Side-chain recognition between a minibinder and a DUF393 protein

The target was a DUF393 domain-containing protein from Bergeyella zoohelcum, or possibly one domain of it: MSKNIFILYDEKCRFCTRFAHWATEKNSSLAIVPIRSKEAKQLLKKRGVHFIDLQTVYFIKEEKVNTRSLAIFNIAYHLPFPYRLLSVFKFLPRSFTDYCYKIFAKYRTKF

The starting binder had 64 residues: DDDFFDFFGKFTYFLFAKFVKKLAKKNGNKETIKIIAAIIFKNADEEDKEEVEFFLEFVKKLIN

Co-folded model of the target and the binder:
């Protein structure tokens, strides 16, 4: 009801599920939503996102939707110290951080 | 509950602090703030203003 910050995560990925639960454990104001759920589709459609990448993490705050590395950094900014400092990487070029994200995402099932 | 993510977050703080202090030792405090600010402002937009202020103040505290 009062939650307006959402993390959409791949519920078929064990690592992604662990990350989402860890994030909301650190900040209970973050709502986690499985990406394949009806709720996730409604949240994204409402904000103009009609193509859903099932293998990416989404961060939603108000009307803004962030994906991949930027989503991770914005999630981290809402965590308590020292985890908040992970968001400093937001100020690196997005193409570089998304490249790193894609490599990590390709191999995440092995962790 | 999840030691992997806890460790990674704390390790990132440690690495960031070491990096900032190494720059300050090499270049002096004022120049270090200028270097970090230049990087942040190059890639920040207006919506990031509060976040930018947070990190610049944090850097100042680390080296003072």
């Amino acid at each position: 009801m009062s939650k307006n910050i959402f993390i959409l995560y791949d519920e078929k990925c064990r690592f992604c599920t662990r990350f989402a639960h860890w994030a909301t454990e650190k900040n209970s104001s973050l709502a986690i939503v499985p990406i394949r759920s009806k709720e996730a589709k409604q949240l994204l459609k409402k904000r103009g996102v009609h193509f859903i990448d099932l293998q990416t993490v989404y961060f939603i705050k108000e009307e803004k939707v962030n994906t991949r590395s930027l989503a991770i950094f914005n999630i981290a900014y809402h965590l308590p110290f020292p985890y908040r400092l992970l968001s400093v990487f937001k100020f690196l070029p997005r193409s570089f951080t998304d490249y790193c994200y894609k490599i990590f995402a390709k191999y995440r099932t092995k962790f | 509950d999840d030691d992997f993510f806890d460790f990674f977050g704390k390790f990132t703080y440690f690495l960031f602090a070491k990096f900032v202090k190494k720059l300050a030792k090499k270049n002096g405090n004022k120049e270090t703030i200028k270097i970090i600010a230049a990087i942040i402002f190059k890639n920040a937009d207006e919506e990031d203003k509060e976040e930018v202020e947070f990190f610049l103040e944090f850097v100042k505290k680390l080296i003072n």

All structures and outcomes were computed rather than measured, so every effect on binding is a prediction.

The site was largely helical. The binder's first helix lay against target F15, F19 and W22 and continued along the mostly hydrophobic stretch from F81 to F89. Its second and third helices surrounded target F91, and its acidic side chains paired with target R18, K26, K64 and K90. Each round mutated the best design so far, called the reference.

Round 1 made the mutation F55->H in the third helix, where the phenylalanine had rested against target L85, S87, V88 and F91. The result was far superior by the score and became the reference. Histidine kept the first three contacts and formed hydrogen bonds to target S87 and the backbone of V88. It probably suited the position because it could satisfy polar groups within a greasy patch while still supplying a flat ring.

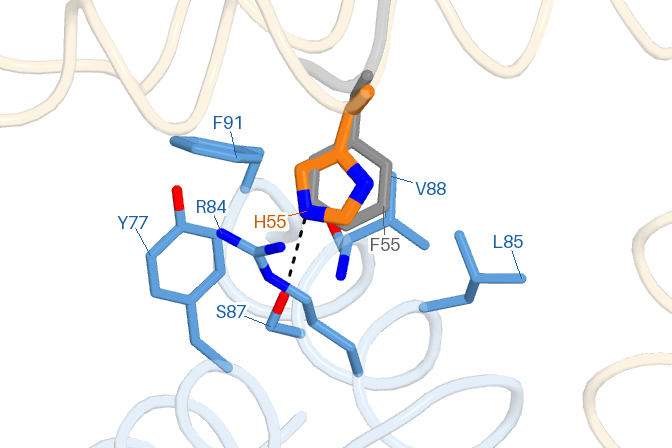
F55->H is shown with the old side chain gray, the new one orange, and target Y77, R84, L85, S87, V88 and F91 blue. These views use one predicted model apiece and draw its polar contacts as dashes; the text goes by what most predictions agree on, which may be fewer bonds.

Round 2 tried D2->P in the binder's opening loop, replacing an aspartate that paired with target R18 and touched W22. By the score it was inferior, and the aspartate stayed. Proline found no lasting contact, so the missing salt bridge was a likely cost.

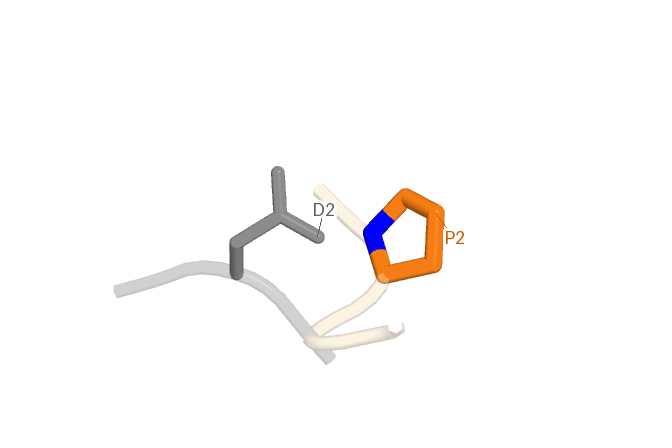
D2->P is shown with the old binder laid onto the new pose.

Round 3 introduced F41->E in the second helix, at a position with no steady contact with the target. The score was essentially unchanged, and the reference was kept. Glutamate did not engage the target either, which presumably explained the tolerance for such different chemistry.

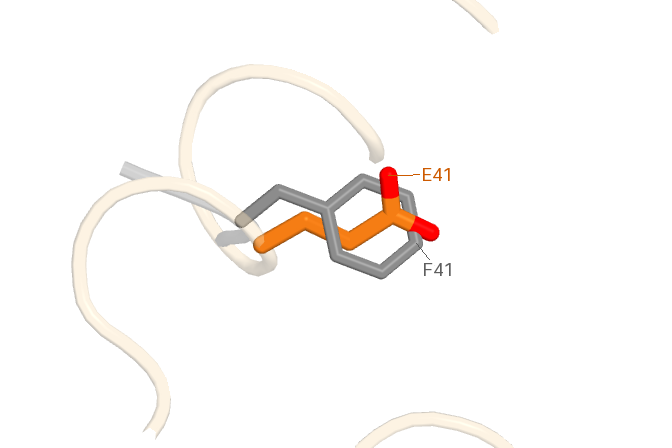
F41->E is shown with no target residue near enough to draw.

Round 4 combined D6->W, Y13->F, E47->Y and F54->M. Binder D6 had hydrogen-bonded to target W22 and Y83 and paired with K26, while binder E47 had paired with target K64. Binder Y13 had covered target F81, P82 and L85, and binder F54 target Y77, R84 and L85. The combination scored far below the reference. It could not be placed reliably on the target. Removing two salt bridges may have contributed, but no single mutation could be blamed.

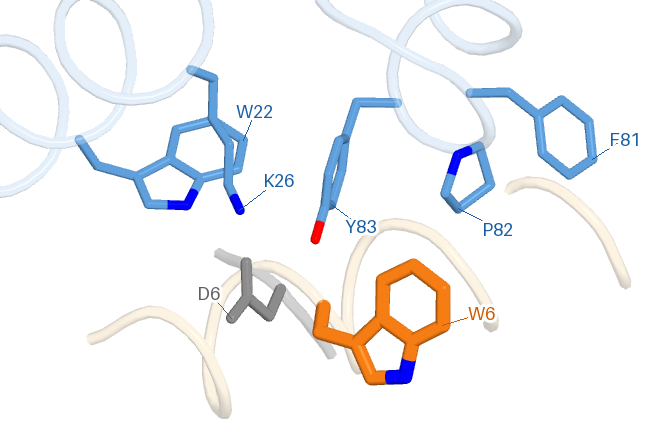
D6->W is shown with target W22, K26, F81, P82 and Y83.

Round 5 made D6->E alone, lengthening the acid that bridged target W22, K26 and Y83. This variant proved inferior by the score. Glutamate retained both hydrogen bonds and the salt bridge, while binder K10 left target Y83 and binder F8 reached target L86. The extra methylene may have nudged the helix, though the contacts gave no clear explanation.

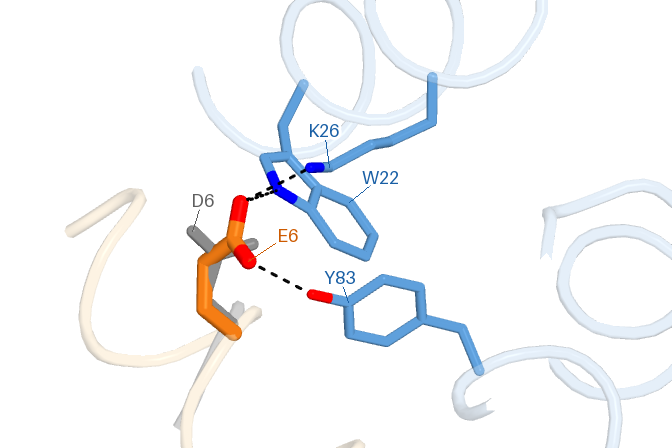
D6->E is shown with target W22, K26 and Y83.

Round 6 joined D6->E to K10->N, D48->R and F58->Y. Besides the network around binder D6, these positions had supplied contacts with target Y83 (from K10), K90 and F91 (from D48), and F81 and L85 (from F58). The score rated the variant far inferior, and no dependable binding arrangement emerged. Arginine in place of the acid paired with target K90 could have caused repulsion, but it was not tested alone.

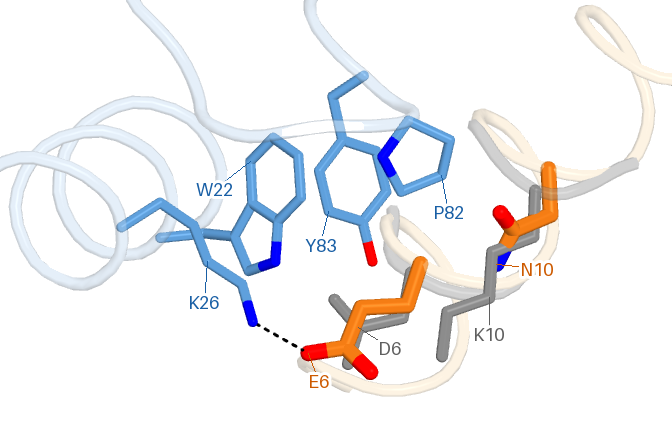
D6->E and K10->N are shown with target W22, K26, P82 and Y83.

In round 7, E47->D shortened the third-helix acid that paired with target K64. It scored about level with the reference and was not adopted. Aspartate made the same salt bridge, suggesting that either length could reach the flexible lysine.

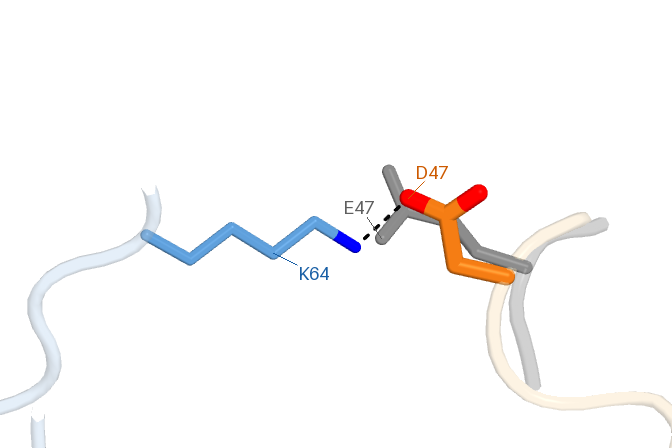
E47->D is shown with target K64.

Round 8 comprised D6->Y, N43->D, H55->F and F58->Y. The first three positions had made hydrogen bonds to target W22 and Y83, to the F91 backbone, and to S87 and the V88 backbone, respectively. Binder F58 had touched target F81 and L85. The outcome was far inferior by the score. The binder shifted, its Y6 only grazing target Y83, its F55 moving to target F81 and L85, and its Y58 losing steady contact. The discarded polar interactions had plausibly helped to hold it in register.

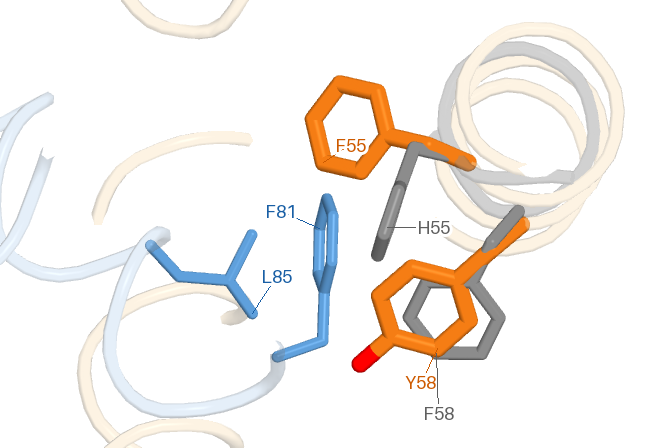
H55->F and F58->Y are shown with target F81 and L85, the old binder laid onto the new pose.

Round 9 brought together F4->L, K10->H, I40->L and E47->D. In that order, the old residues had met target F15 and F111, Y83, F91, and K64. This set was inferior by the score. Binder L4 only brushed target F15 and binder H10 lay against target P82, while the other two positions kept their partners. Reduced packing at position 4 was one possible cause, though binder Y13, F54 and H55 also lost some packing.

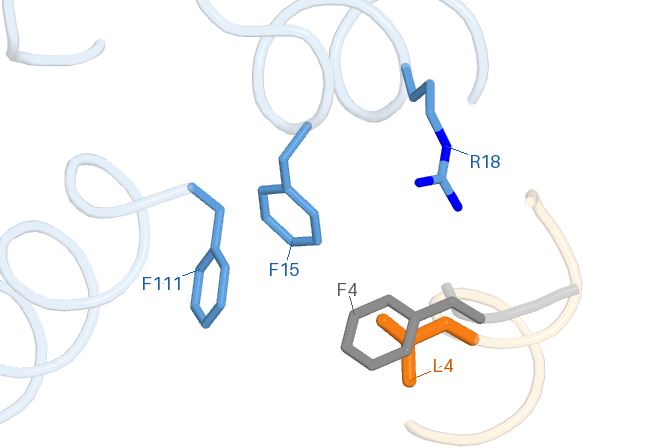
F4->L is shown with target F15, R18 and F111.

Round 10 replaced four phenylalanines through F4->S, F5->W, F54->D and F58->V. The first pair had covered target F15, R18, F19, W22 and F111, and the second pair target Y77, F81, R84 and L85. By the score, the variant was far inferior. Serine made no steady contact, tryptophan lost target R18, and valine kept only target F81. Aspartate hydrogen-bonded to target Y77 but left R84 and L85. The lost hydrophobic cover probably outweighed the new bond.

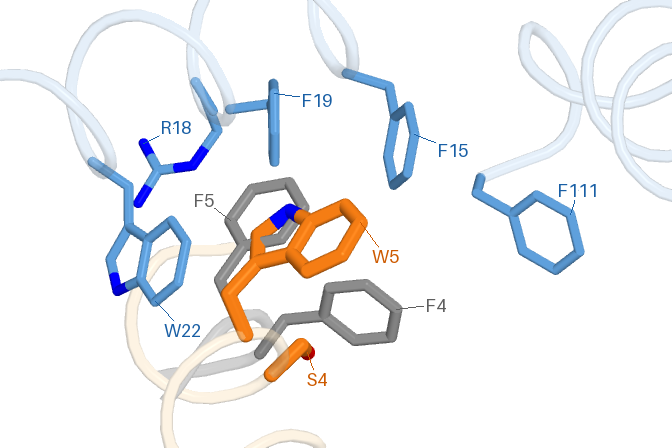
F5->W and F4->S are shown with target F15, R18, F19, W22 and F111.

Round 11 tested F16->I, I40->Y, E47->W and E51->W. Binder F16 and I40 had touched target V88 and F91, respectively. The glutamates had paired with target K64 and K90, the second also touching Y77 and F91. The design was inferior by the score. Its new side chains packed widely, with binder W51 reaching target F73, N74, Y77, S87 and K90, but both salt bridges were gone. Added bulk apparently did not make up for lost charge pairing.

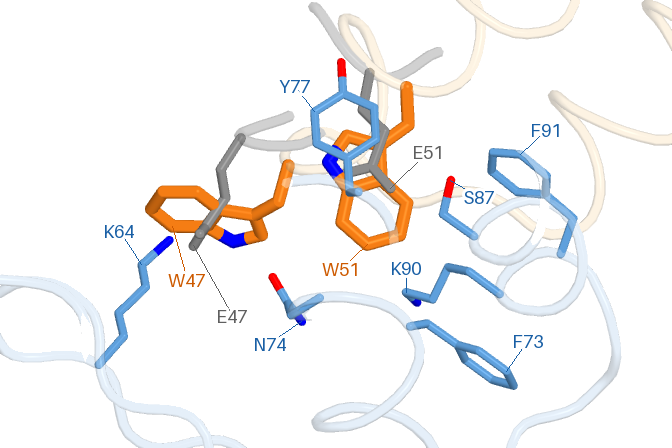
E51->W and E47->W are shown with target K64, F73, N74, Y77, S87, K90 and F91.

Round 12 applied D1->S, D6->E, K10->Y and E47->D. Binder D1 had lacked a steady contact, while the other three had engaged target W22, K26 and Y83 (from D6), Y83 (from K10) and K64 (from E47). The variant was superior by the score, and all four mutations joined H55 in the new reference. Binder S1 made a backbone hydrogen bond to target E25, binder Y10 settled against target P82, and both acids kept their salt bridges. Since D6->E alone had been inferior and E47->D neutral, the gain probably arose from positions 1 or 10, or from the combination. Removing a negative charge near target E25 may have helped.

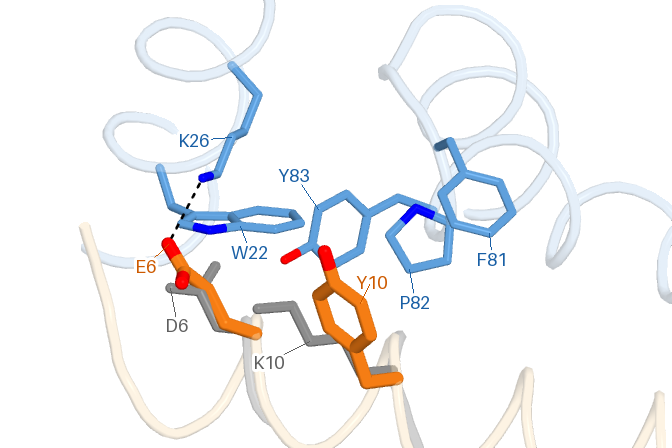
D6->E and K10->Y are shown with target W22, K26, F81, P82 and Y83.

Round 13 made E50->D at a third-helix position that only skimmed target Y77. The two designs were comparable by the score, and the reference stood. Aspartate made the same glancing contact, consistent with a peripheral role.

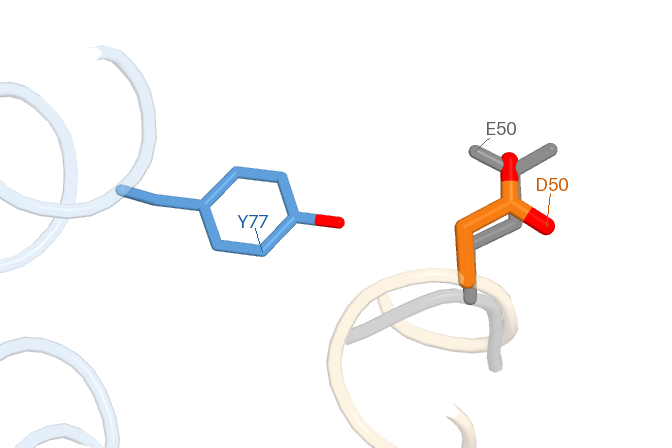
E50->D is shown with target Y77.

Round 14 used E6->A to trim the glutamate that lay against target W22, K26 and Y83 and formed a salt bridge with the lysine. The score placed it far below the reference. Alanine scarcely reached target Y83, and binder Y13 and F16 lost target P82 and F89, respectively. The acid thus appeared to anchor the first helix through its charge, its packing or both.

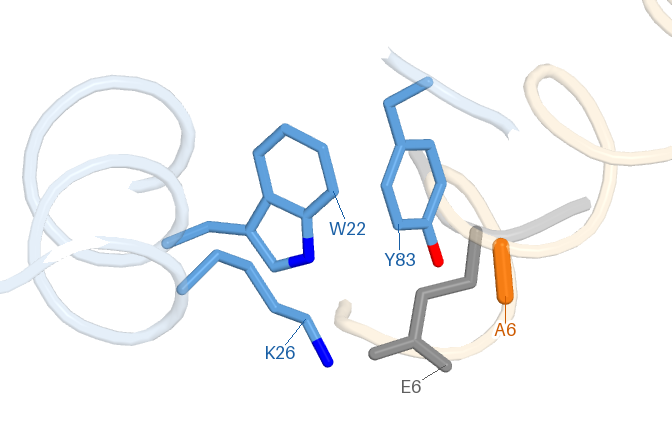
E6->A is shown with target W22, K26 and Y83.

Round 15 combined E6->Y, F8->L, Y13->R and F58->V. Binder E6 had paired with target K26, and binder F8 had no steady partner. Binder Y13 and F58 had shared target F81 and L85, with the tyrosine also on P82. The result was far inferior by the score. Arginine kept the partners of position 13, but binder Y6 and V58 made only faint contact with target Y83 and L85, respectively. Given round 14, losing the acid was a likely contributor.

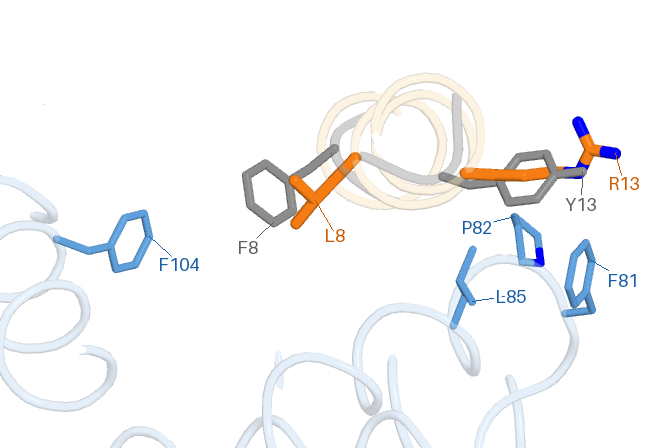
Y13->R and F8->L are shown with target F81, P82, L85 and F104.

In round 16, F5->M replaced the ring nestled among target F15, R18, F19 and W22. The score hardly moved, and phenylalanine was retained. Methionine touched the same residues, suggesting that a flexible hydrophobic chain could serve here as well as an aromatic one.

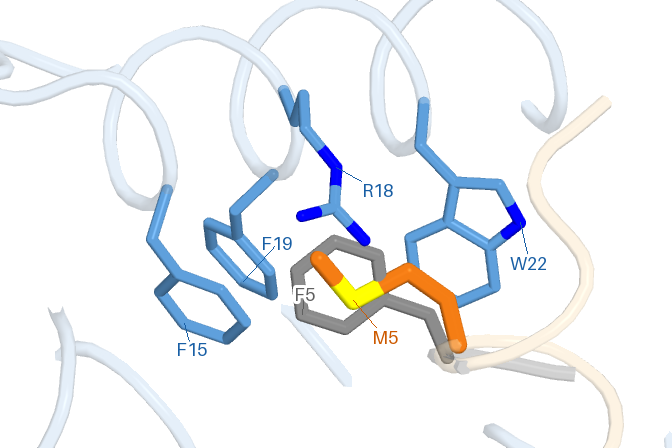
F5->M is shown with target F15, R18, F19 and W22.

Round 17 made I40->V, shortening a second-helix residue that leaned on target F91. The mutation was inferior by the score. Valine only grazed target V88 and F91, and binder F16 lost target F89. The extra carbon of isoleucine probably provided the reach for close packing.

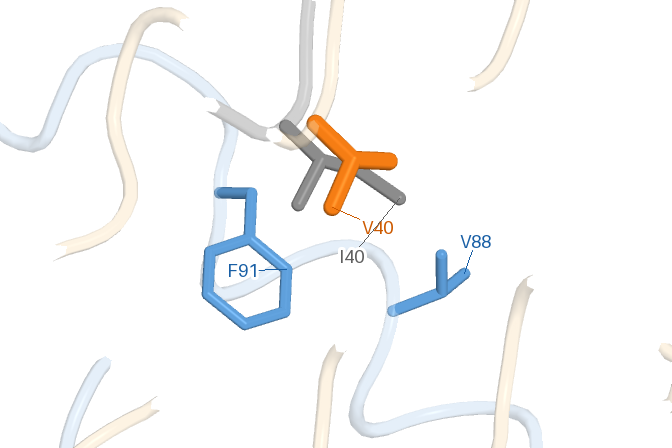
I40->V is shown with target V88 and F91.

The best design was that of round 12, far superior to the start by the score and with a confidently predicted interface. It carried D1->S, D6->E, K10->Y, E47->D and F55->H: SDDFFEFFGYFTYFLFAKFVKKLAKKNGNKETIKIIAAIIFKNADEDDKEEVEFHLEFVKKLIN

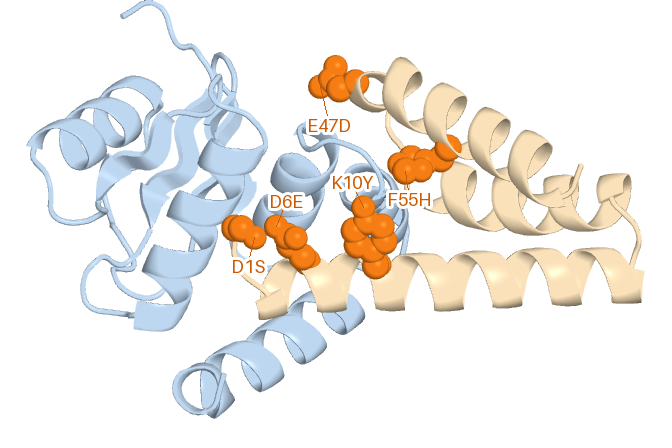
The final complex is shown with the target pale blue, the binder pale orange, and side chains that differ from the start as orange spheres.

The predictions favored a broad hydrophobic face secured by well-placed polar groups. The clearest cases were histidine at binder position 55, hydrogen-bonded to target S87 and the V88 backbone, and an acid at position 6, facing target K26 beside W22 and Y83. Single mutations also favored aspartate over proline at position 2, near target R18, and isoleucine over valine at position 40, against target F91. Position 5 accepted phenylalanine or methionine, position 47 accepted either acid, and positions 41 and 50 tolerated the changes tried.

With less certainty, because the mutations came in groups, the predictions favored aromatic residues at binder positions 4, 10, 13, 16, 54 and 58, acids at 48 and 51 facing target K90, and a neutral residue at position 1 near target E25. They disfavored shrinking the hydrophobic side chains that covered the site, and trading the acids paired with target lysines for small, aromatic or positively charged residues.